# Substitutions in a minibinder directed at a Cytophagia RNA polymerase sigma factor

The target was an RNA polymerase sigma factor from Cytophagia, possibly a single domain of it.

Target sequence: MTDELLMEAVKNGDLQQVSALFERYNKRIFNFLARMTMDRALAEDLTQNVFLRIIKYRNSYKEGARFQSWIYQVARNVFSDHYQVHKNKFSDFVDIEKVSDHLQDSEENETIHEQEKLLQKSMSLLSEEQRELLILTRFQHMKYEEVAVIMDTTVANIKVKVHRAILKLREHYFELEKI

Starting binder sequence: MIDPKELLEEMASFIQKEEFSREEVESVIRQVKELKRKGASTEIVILMNILIKLLIEILEKREK

Here is the predicted structure of the unmutated complex.
């Protein structure tokens, strides 16, 4: 069954079908939010909030819309709402050690571990928009056409902004590597 | 003993009909804890906790 057929069943009262959508999207949404927040515990909470909203506001899903585009739009809204409440309290404090500790989970190989830490720290220095663009296109492997729908813009704009985001990421990585 | 699919169906019915008691929510919470203790997958337990949050929201609205 397609995601869209499953979600239509959910709208029609078969809420049990949400379990199939959860199985398909739970890890992808968690990974998106974990990379956006650099905080796995927060990402767990926000991911649950995404699925709570899908169920609570199921009647807002419009027939014919791609479900994947819609769930990522919901995830973006959950992320944005959280930081509207906490703006400037978290973003004004840049703790390189804290960011590294929260994203460090499995590999203890010294060289690879240090490169991953540098990449994660470099991602944290990007603007929210640039970080999101790279997460969706490079880590989630979404086609530019879908990212354009999710972010309500054009494919041409996505191409330009992704290029600029990559250049900015390289700049941050080079500066951190010198330290 | 506890069938995760049947428990999900029960919780979905509660949410859809909004006809359930606080005691029924407490029973669902106990059943989810037992499933977690018996090694139910992390994914199913997370989904069930999301449904519990929604059931609690419905209860709290009715008490206002």
């Amino acid at each position: 069954m397609t995601d869209e057929l499953l979600m239509e069943a959910v709208k029609n009262g078969d809420l049990q079908q949400v379990s199939a959508l959860f199985e398909r999207y739970n890890k992808r949404i968690f990974n998106f939010l974990a990379r956006m927040t650099m905080d796995r515990a927060l990402a767990e909470d926000l991911t649950q909030n995404v699925f709570l909203r899908i169920i609570k506001y199921r009647n807002s899903y419009k027939e014919g819309a791609r479900f994947q585009s819609w769930i990522y739009q919901v995830a973006r809204n959950v992320f944005s709402d959280h930081y509207q409440v906490h703006k400037n309290k978290f973003s004004d404090f840049v703790d390189i050690e804290k960011v590294s500790d929260h994203l460090q989970d499995s590999e203890e190989n010294e060289t690879i571990h240090e490169q991953e830490k540098l990449l994660q720290k470099s991602m944290s220095l990007l603007s929210e928009e640039q970080r999101e663009l790279l997460i969706l296109t490079r880590f989630q492997h979404m086609k530019y056409e879908e990212v354009a729908v999710i972010m309500d813009t054009t494919v041409a704009n996505i191409k330009v902004k992704v290029h600029r985001a990559i250049l900015k990421l390289r700049e941050h990585y080079f500066e951190l590597e010198k330290i | 003993m506890i069938d995760p699919k049947e428990l999900l169906e029960e919780m979905a019915s509660f949410i859809q009909k909004e006809e359930f008691s606080r005691e029924e929510v407490e029973s669902v919470i106990r059943q989810v804890k037992e499933l977690k203790r018996k090694g139910a997958s992390t994914e199913i337990v997370i989904l069930m906790n999301i449904l519990i949050k929604l059931l609690i929201e419905i209860l709290e609205k009715r008490e206002k």

All structures and outcomes were computed rather than measured, with each effect judged by comparing how predicted interfaces scored.

## E9S + I46T

The E9S + I46T variant scored above the starting binder and became the working design. On binder helix 1, S9 kept the hydrogen bond to target Q16 but not the glutamate's packing against it. On helix 3, T46 lay against target F22 and Q48, as isoleucine had. Smaller side chains thus reached the same partners, though no new contact explained the gain.

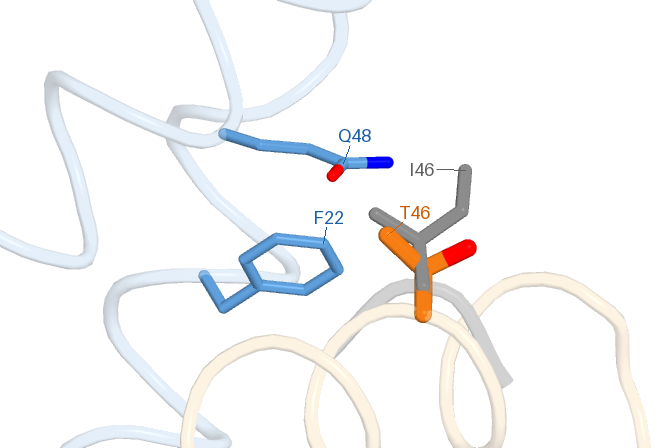
I46T beside target F22 and Q48, with the old side chain in gray, the new one in orange and target residues in blue. Throughout, dashed lines are the polar contacts of just the one model drawn; some don't hold up in repeat predictions, and the text doesn't count them.

## E43M + M48I

With E43M + M48I the modelled interaction got weaker, and the pair was dropped. Binder E43 had sat near the like-charged target E23, whereas methionine packed against F22 and E23. Binder position 48 had no stable target contact in either form. Since the change at 43 looked favorable, M48I may have carried an indirect cost.

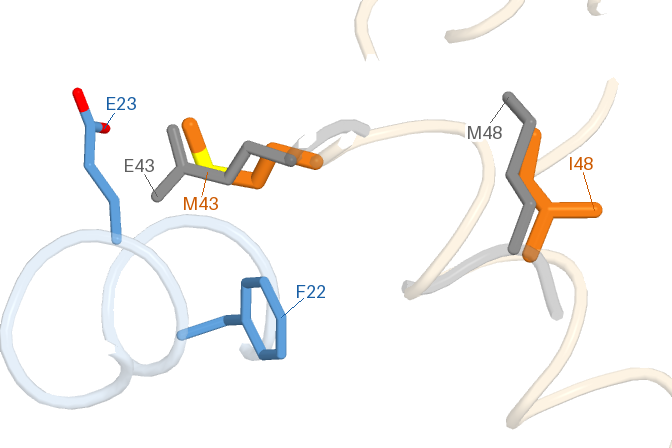
E43M + M48I, with target F22 and E23.

## A12N + Q16W + T46M

A12N + Q16W + T46M scored far below the working design and was discarded. The binder could no longer be placed reliably. Previously, A12 had rested on target L15, binder Q16 had grazed G13, L15 and R58, and T46 had met F22 and Q48. Added polarity beside L15, or excess bulk at either other site, could have been responsible.

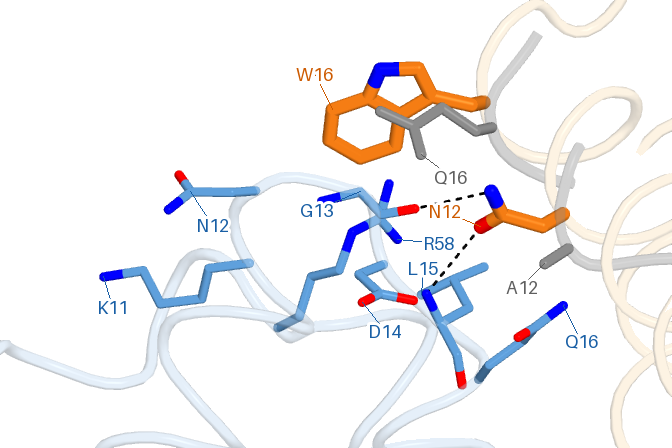
Q16W and A12N, with the target stretch K11 to Q16 and R58.

## Q16N + E43M + K61E

The Q16N + E43M + K61E variant was superior by the score and was carried forward. Where glutamine had made only glancing contact, the shorter N16 packed against target G13 and L15 and hydrogen-bonded to the G13 backbone and R58. M43 again traded an unfavorable charge pairing for packing on F22 and E23, while position 61 had no lasting partner. Elsewhere, binder E57 gained contact with target L52, and L47 lost target V18. E43M had now accompanied both a loss and a gain, so its companions evidently mattered.

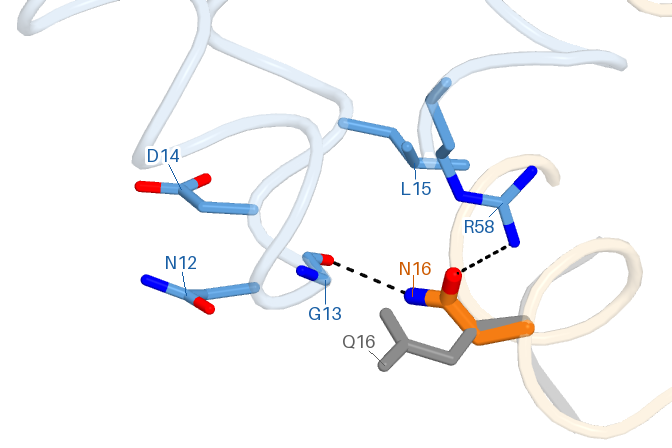
Q16N, with target N12, G13, D14, L15 and R58.

## I15V + I50Q + K53S

By the model, I15V + I50Q + K53S was far less likely to bind, and it was rejected. No dependable bound arrangement emerged. Binder I50 had nestled among target F22, Q48, F51 and L52, a largely hydrophobic patch that probably suited a polar amide poorly. The other substitutions also put contacts at risk: I15 had packed on target L15, and K53 had touched L52 and hydrogen-bonded to target N49.

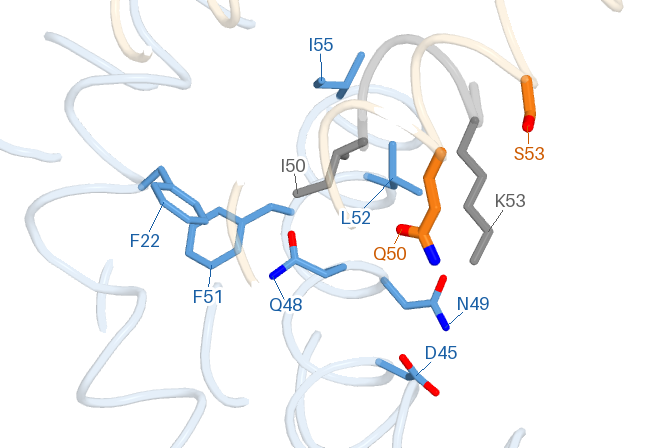
I50Q and K53S, with target residues including F22, Q48, N49, F51 and L52.

## A12L + T42K + N49I

A12L + T42K + N49I was expected to enhance affinity and gave the next working design. Alanine had reached only target L15, but L12 covered both L15 and Q16, a plausible source of the gain. Binder position 42 stayed out of contact, and I49 only brushed target Q48. Binder L54 picked up packing on target L52 as K53 lost it, and N16 gave up its hydrogen bond to R58.

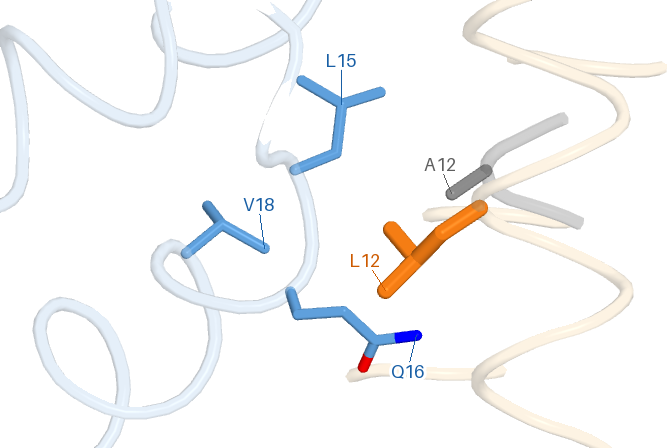
A12L, with target L15, Q16 and V18.

## K5Q + E6Q + I58M

The modelled interaction got stronger with K5Q + E6Q + I58M, and all three were kept. None of these binder positions engaged the target consistently before or after, so the contacts left the gain unexplained.

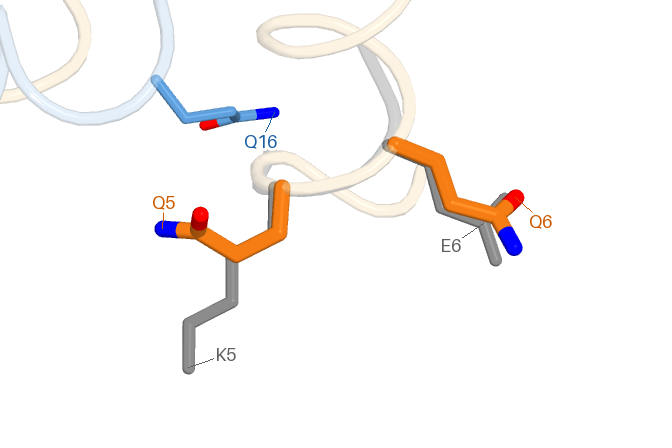
K5Q and E6Q, with target Q16.

## M43R + K53E

M43R + K53E was far inferior by the score and was not adopted. The predicted placement became uncertain. Binder M43 had packed against target F22 and E23, and K53 had hydrogen-bonded to Q48. Arginine may have been a poor partner for the F22 ring, and a negative charge at 53 may have been repelled by nearby target D45.

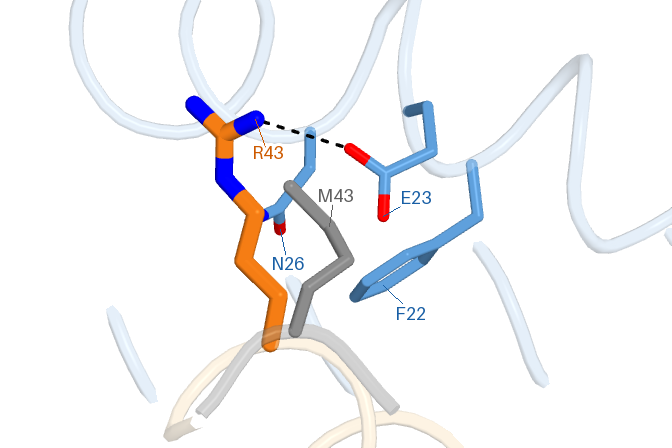
M43R, with target F22, E23 and N26.

## L47V + I50V

L47V + I50V was expected to reduce affinity greatly, so the working design stood. Both shortened side chains lost target F22, although V47 still met S19 and V50 still met Q48, F51 and L52. On binder helix 1, I15 and N16 lost target L15 and S9 lost its hydrogen bond to Q16, while N16 regained one to R58. Hydrophobic character alone was apparently insufficient without the reach to cover F22.

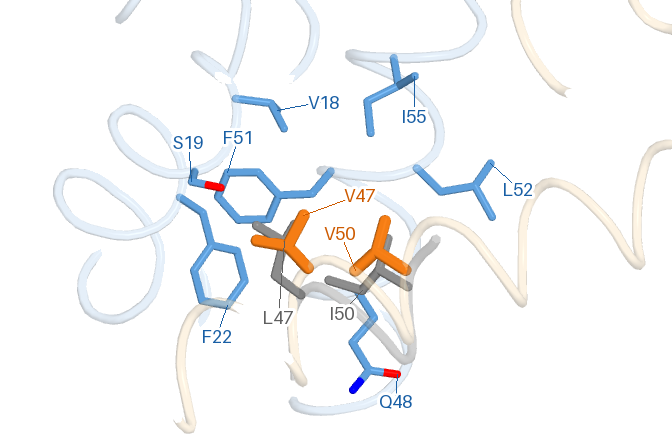
I50V and L47V, with target residues including S19, F22, Q48, F51 and L52.

## M1G + E10K + M43K

The M1G + E10K + M43K variant scored below the working design and was set aside. Binder K43 formed a salt bridge with target E23 but gave up methionine's packing on F22. Positions 1 and 10 had no regular target partners, suggesting that the new charge pair did not repay the lost contact with the aromatic ring.

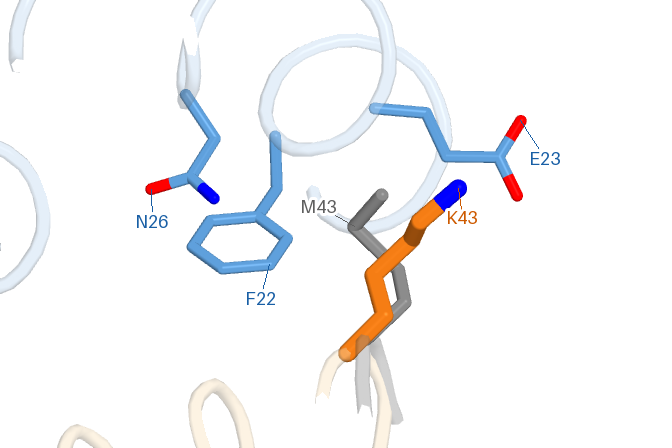
M43K, with target F22, E23 and N26.

## M43H + K53S

M43H + K53S made the modelled interaction much weaker and was discarded. Histidine retained contact with target F22 and E23, whereas the short S53 lost lysine's hydrogen bond to Q48 and merely skimmed L52. This pointed toward position 53, although histidine may also have packed less favorably than the flexible, nonpolar methionine.

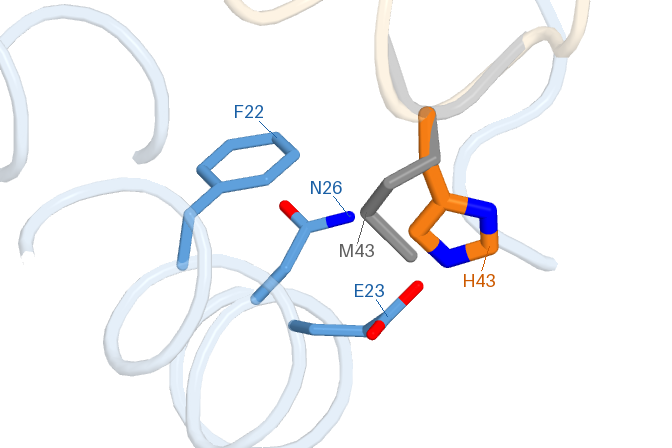
M43H, with target F22, E23 and N26 and the old binder laid onto the new pose.

## Q5N + M43V + I49L

Q5N + M43V + I49L scored far below the working design, which was retained. V43 touched target F22 but no longer reached E23, and binder position 49 lost its faint contact with Q48. Position 5 remained uninvolved, and K53 gained packing on target L52. Valine's shorter reach and lower helix propensity may have contributed, but the modest contact changes did not fully explain so large a drop.

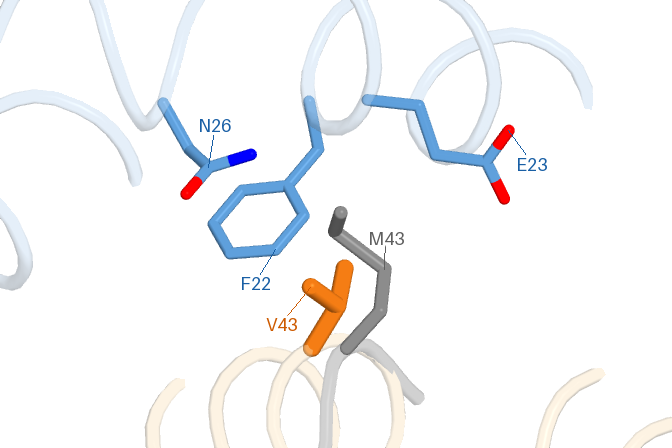
M43V, with target F22, E23 and N26.

## K17T + E19K

K17T + E19K left the score essentially unchanged and was not carried forward. Binder position 17, on helix 1, and position 19, in the following loop, had no persistent target contact with either set of side chains, consistent with the neutral result.

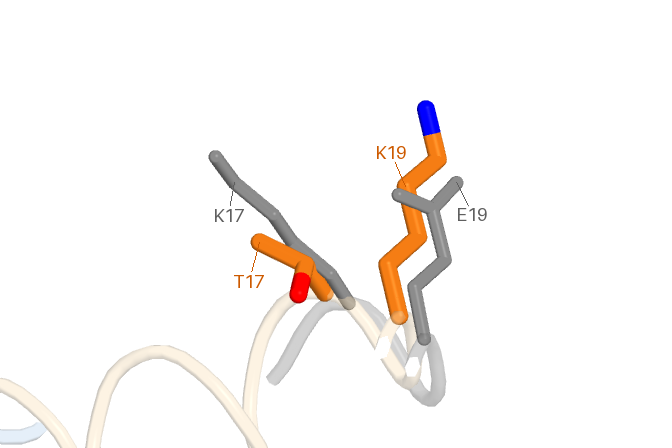
K17T + E19K, with no target residue close enough to be drawn.

## S9N + I50D

The model rated S9N + I50D far less likely to bind, and it was rejected. The complex could not be predicted with confidence. Binder S9 had hydrogen-bonded to target Q16, and I50 had sat among F22, Q48, F51 and L52. Burying a carboxylate among nonpolar side chains is costly, making I50D the likelier cause.

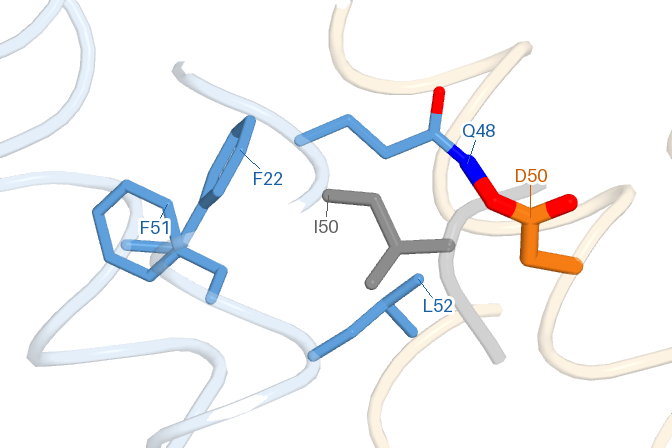
I50D, with target F22, Q48, F51 and L52.

## N16R + I50E

By the score, N16R + I50E was greatly inferior, and neither substitution was kept. Again there was no reliable binding geometry. Glutamate, though longer than aspartate, would still bring a charge to the hydrophobic site of binder I50. Arginine might also have been too large for N16's place against target G13 and L15, or been repelled by R58.

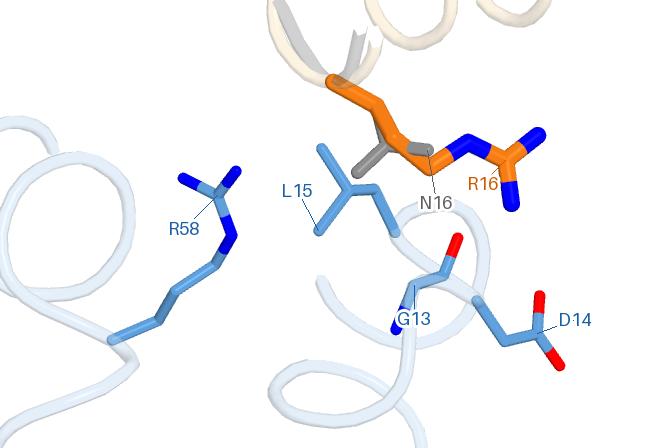
N16R, with target G13, D14, L15 and R58 and the variant laid onto the earlier design's pose.

## S9I + L54V

S9I + L54V was expected to reduce affinity and was dropped. Isoleucine could not make serine's side-chain hydrogen bond to target Q16 and hardly contacted it. V54 kept target L52 and I55 but lost leucine's packing on K56. Either loss could have accounted for the decline.

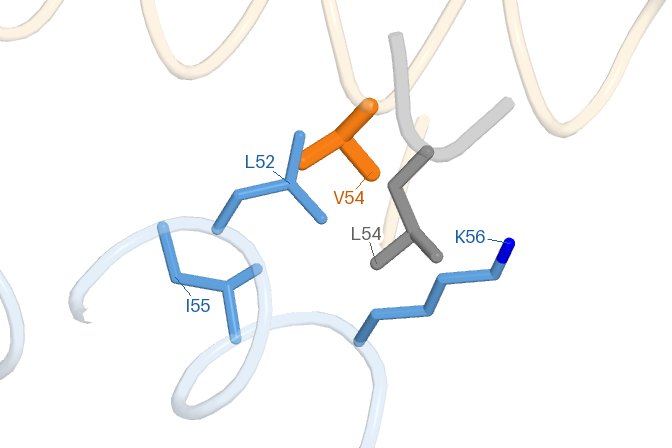
L54V, with target L52, I55 and K56.

## S9V + L47V + I50N

With S9V + L47V + I50N the modelled interaction got far weaker, leaving the working design unchanged. The model could not confidently position this variant. It lacked the hydroxyl that had bonded to target Q16, the leucine that had spanned S19 and F22, and the isoleucine in the hydrophobic patch. The outcome matched those of the other variants with a polar residue at binder position 50.

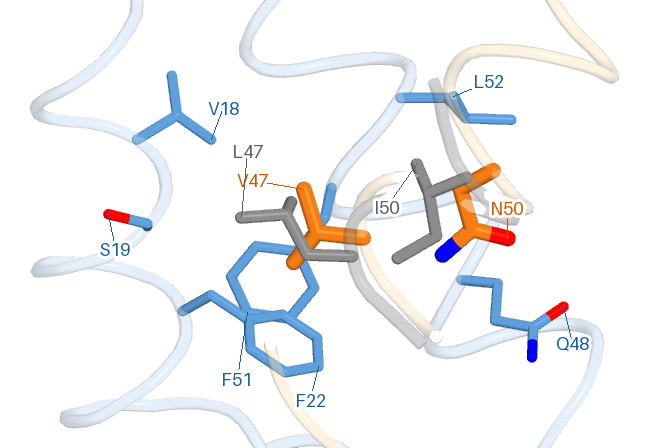
I50N and L47V, with target V18, S19, F22, Q48, F51 and L52.

## S21T + L51A

S21T + L51A scored above the working design and was adopted. Binder loop position 21 had no stable target contact before or after, and alanine at 51 removed only a marginal contact with target I55. The contacts offered no clear reason for the improvement.

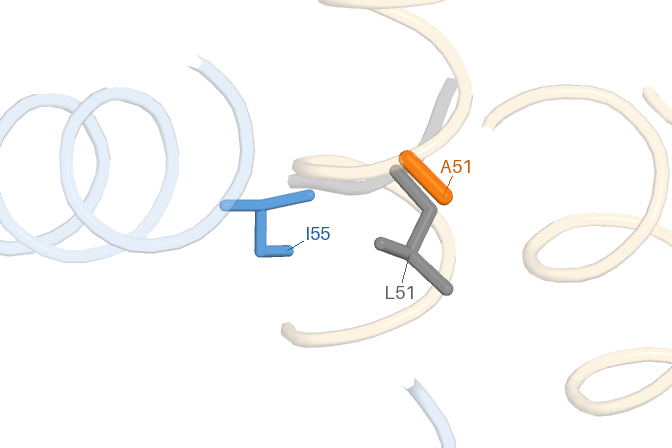
L51A, with target I55.

## The final design and what the target favors

The S21T + L51A variant was the best overall, scoring far above the starting binder with a confidently predicted interface. It carried K5Q + E6Q + E9S + A12L + Q16N + S21T + T42K + E43M + I46T + N49I + L51A + I58M + K61E.

Final binder sequence: MIDPQQLLSEMLSFINKEEFTREEVESVIRQVKELKRKGASKMIVTLMIIAIKLLIEMLEEREK

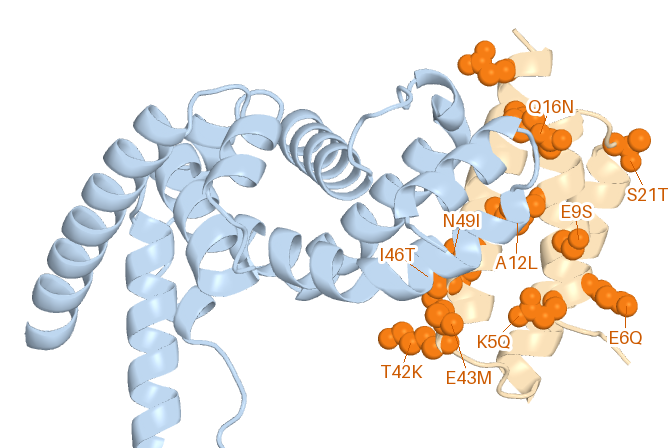
The final complex, with the target in pale blue, the binder in pale orange and side chains that differ from the start as orange spheres.

The predictions favored a largely nonpolar face on binder helix 3, centered on I50 against target F22, Q48, F51 and L52. M43, T46 and L47 also gathered around F22, and L54 extended the packing over L52, I55 and K56. Complementary charges bordered this face: binder K53 formed a salt bridge with target D45 and a hydrogen bond to Q48, while E57 paired with K56 and rested on L52.

On helix 1, the predictions favored hydrophobic L12 and I15 against target L15, and a compact asparagine at 16 beside target G13. Serine at 9, which hydrogen-bonded to target Q16 in earlier working designs, was retained but was not among the final contacts.

Because substitutions always came in groups, these individual preferences remain inferences. The clearest thing to avoid was a polar or charged residue at binder position 50, since every such variant lost a reliable predicted placement. The predictions also disfavored variants that shortened 43, 47, 50 or 54 to valine, replaced M43 with lysine, arginine or histidine, or exchanged K53 for serine or glutamate. Overall, they favored nonpolar side chains long enough to cover target L15, F22 and L52, with hydrogen bonds and salt bridges around the edge.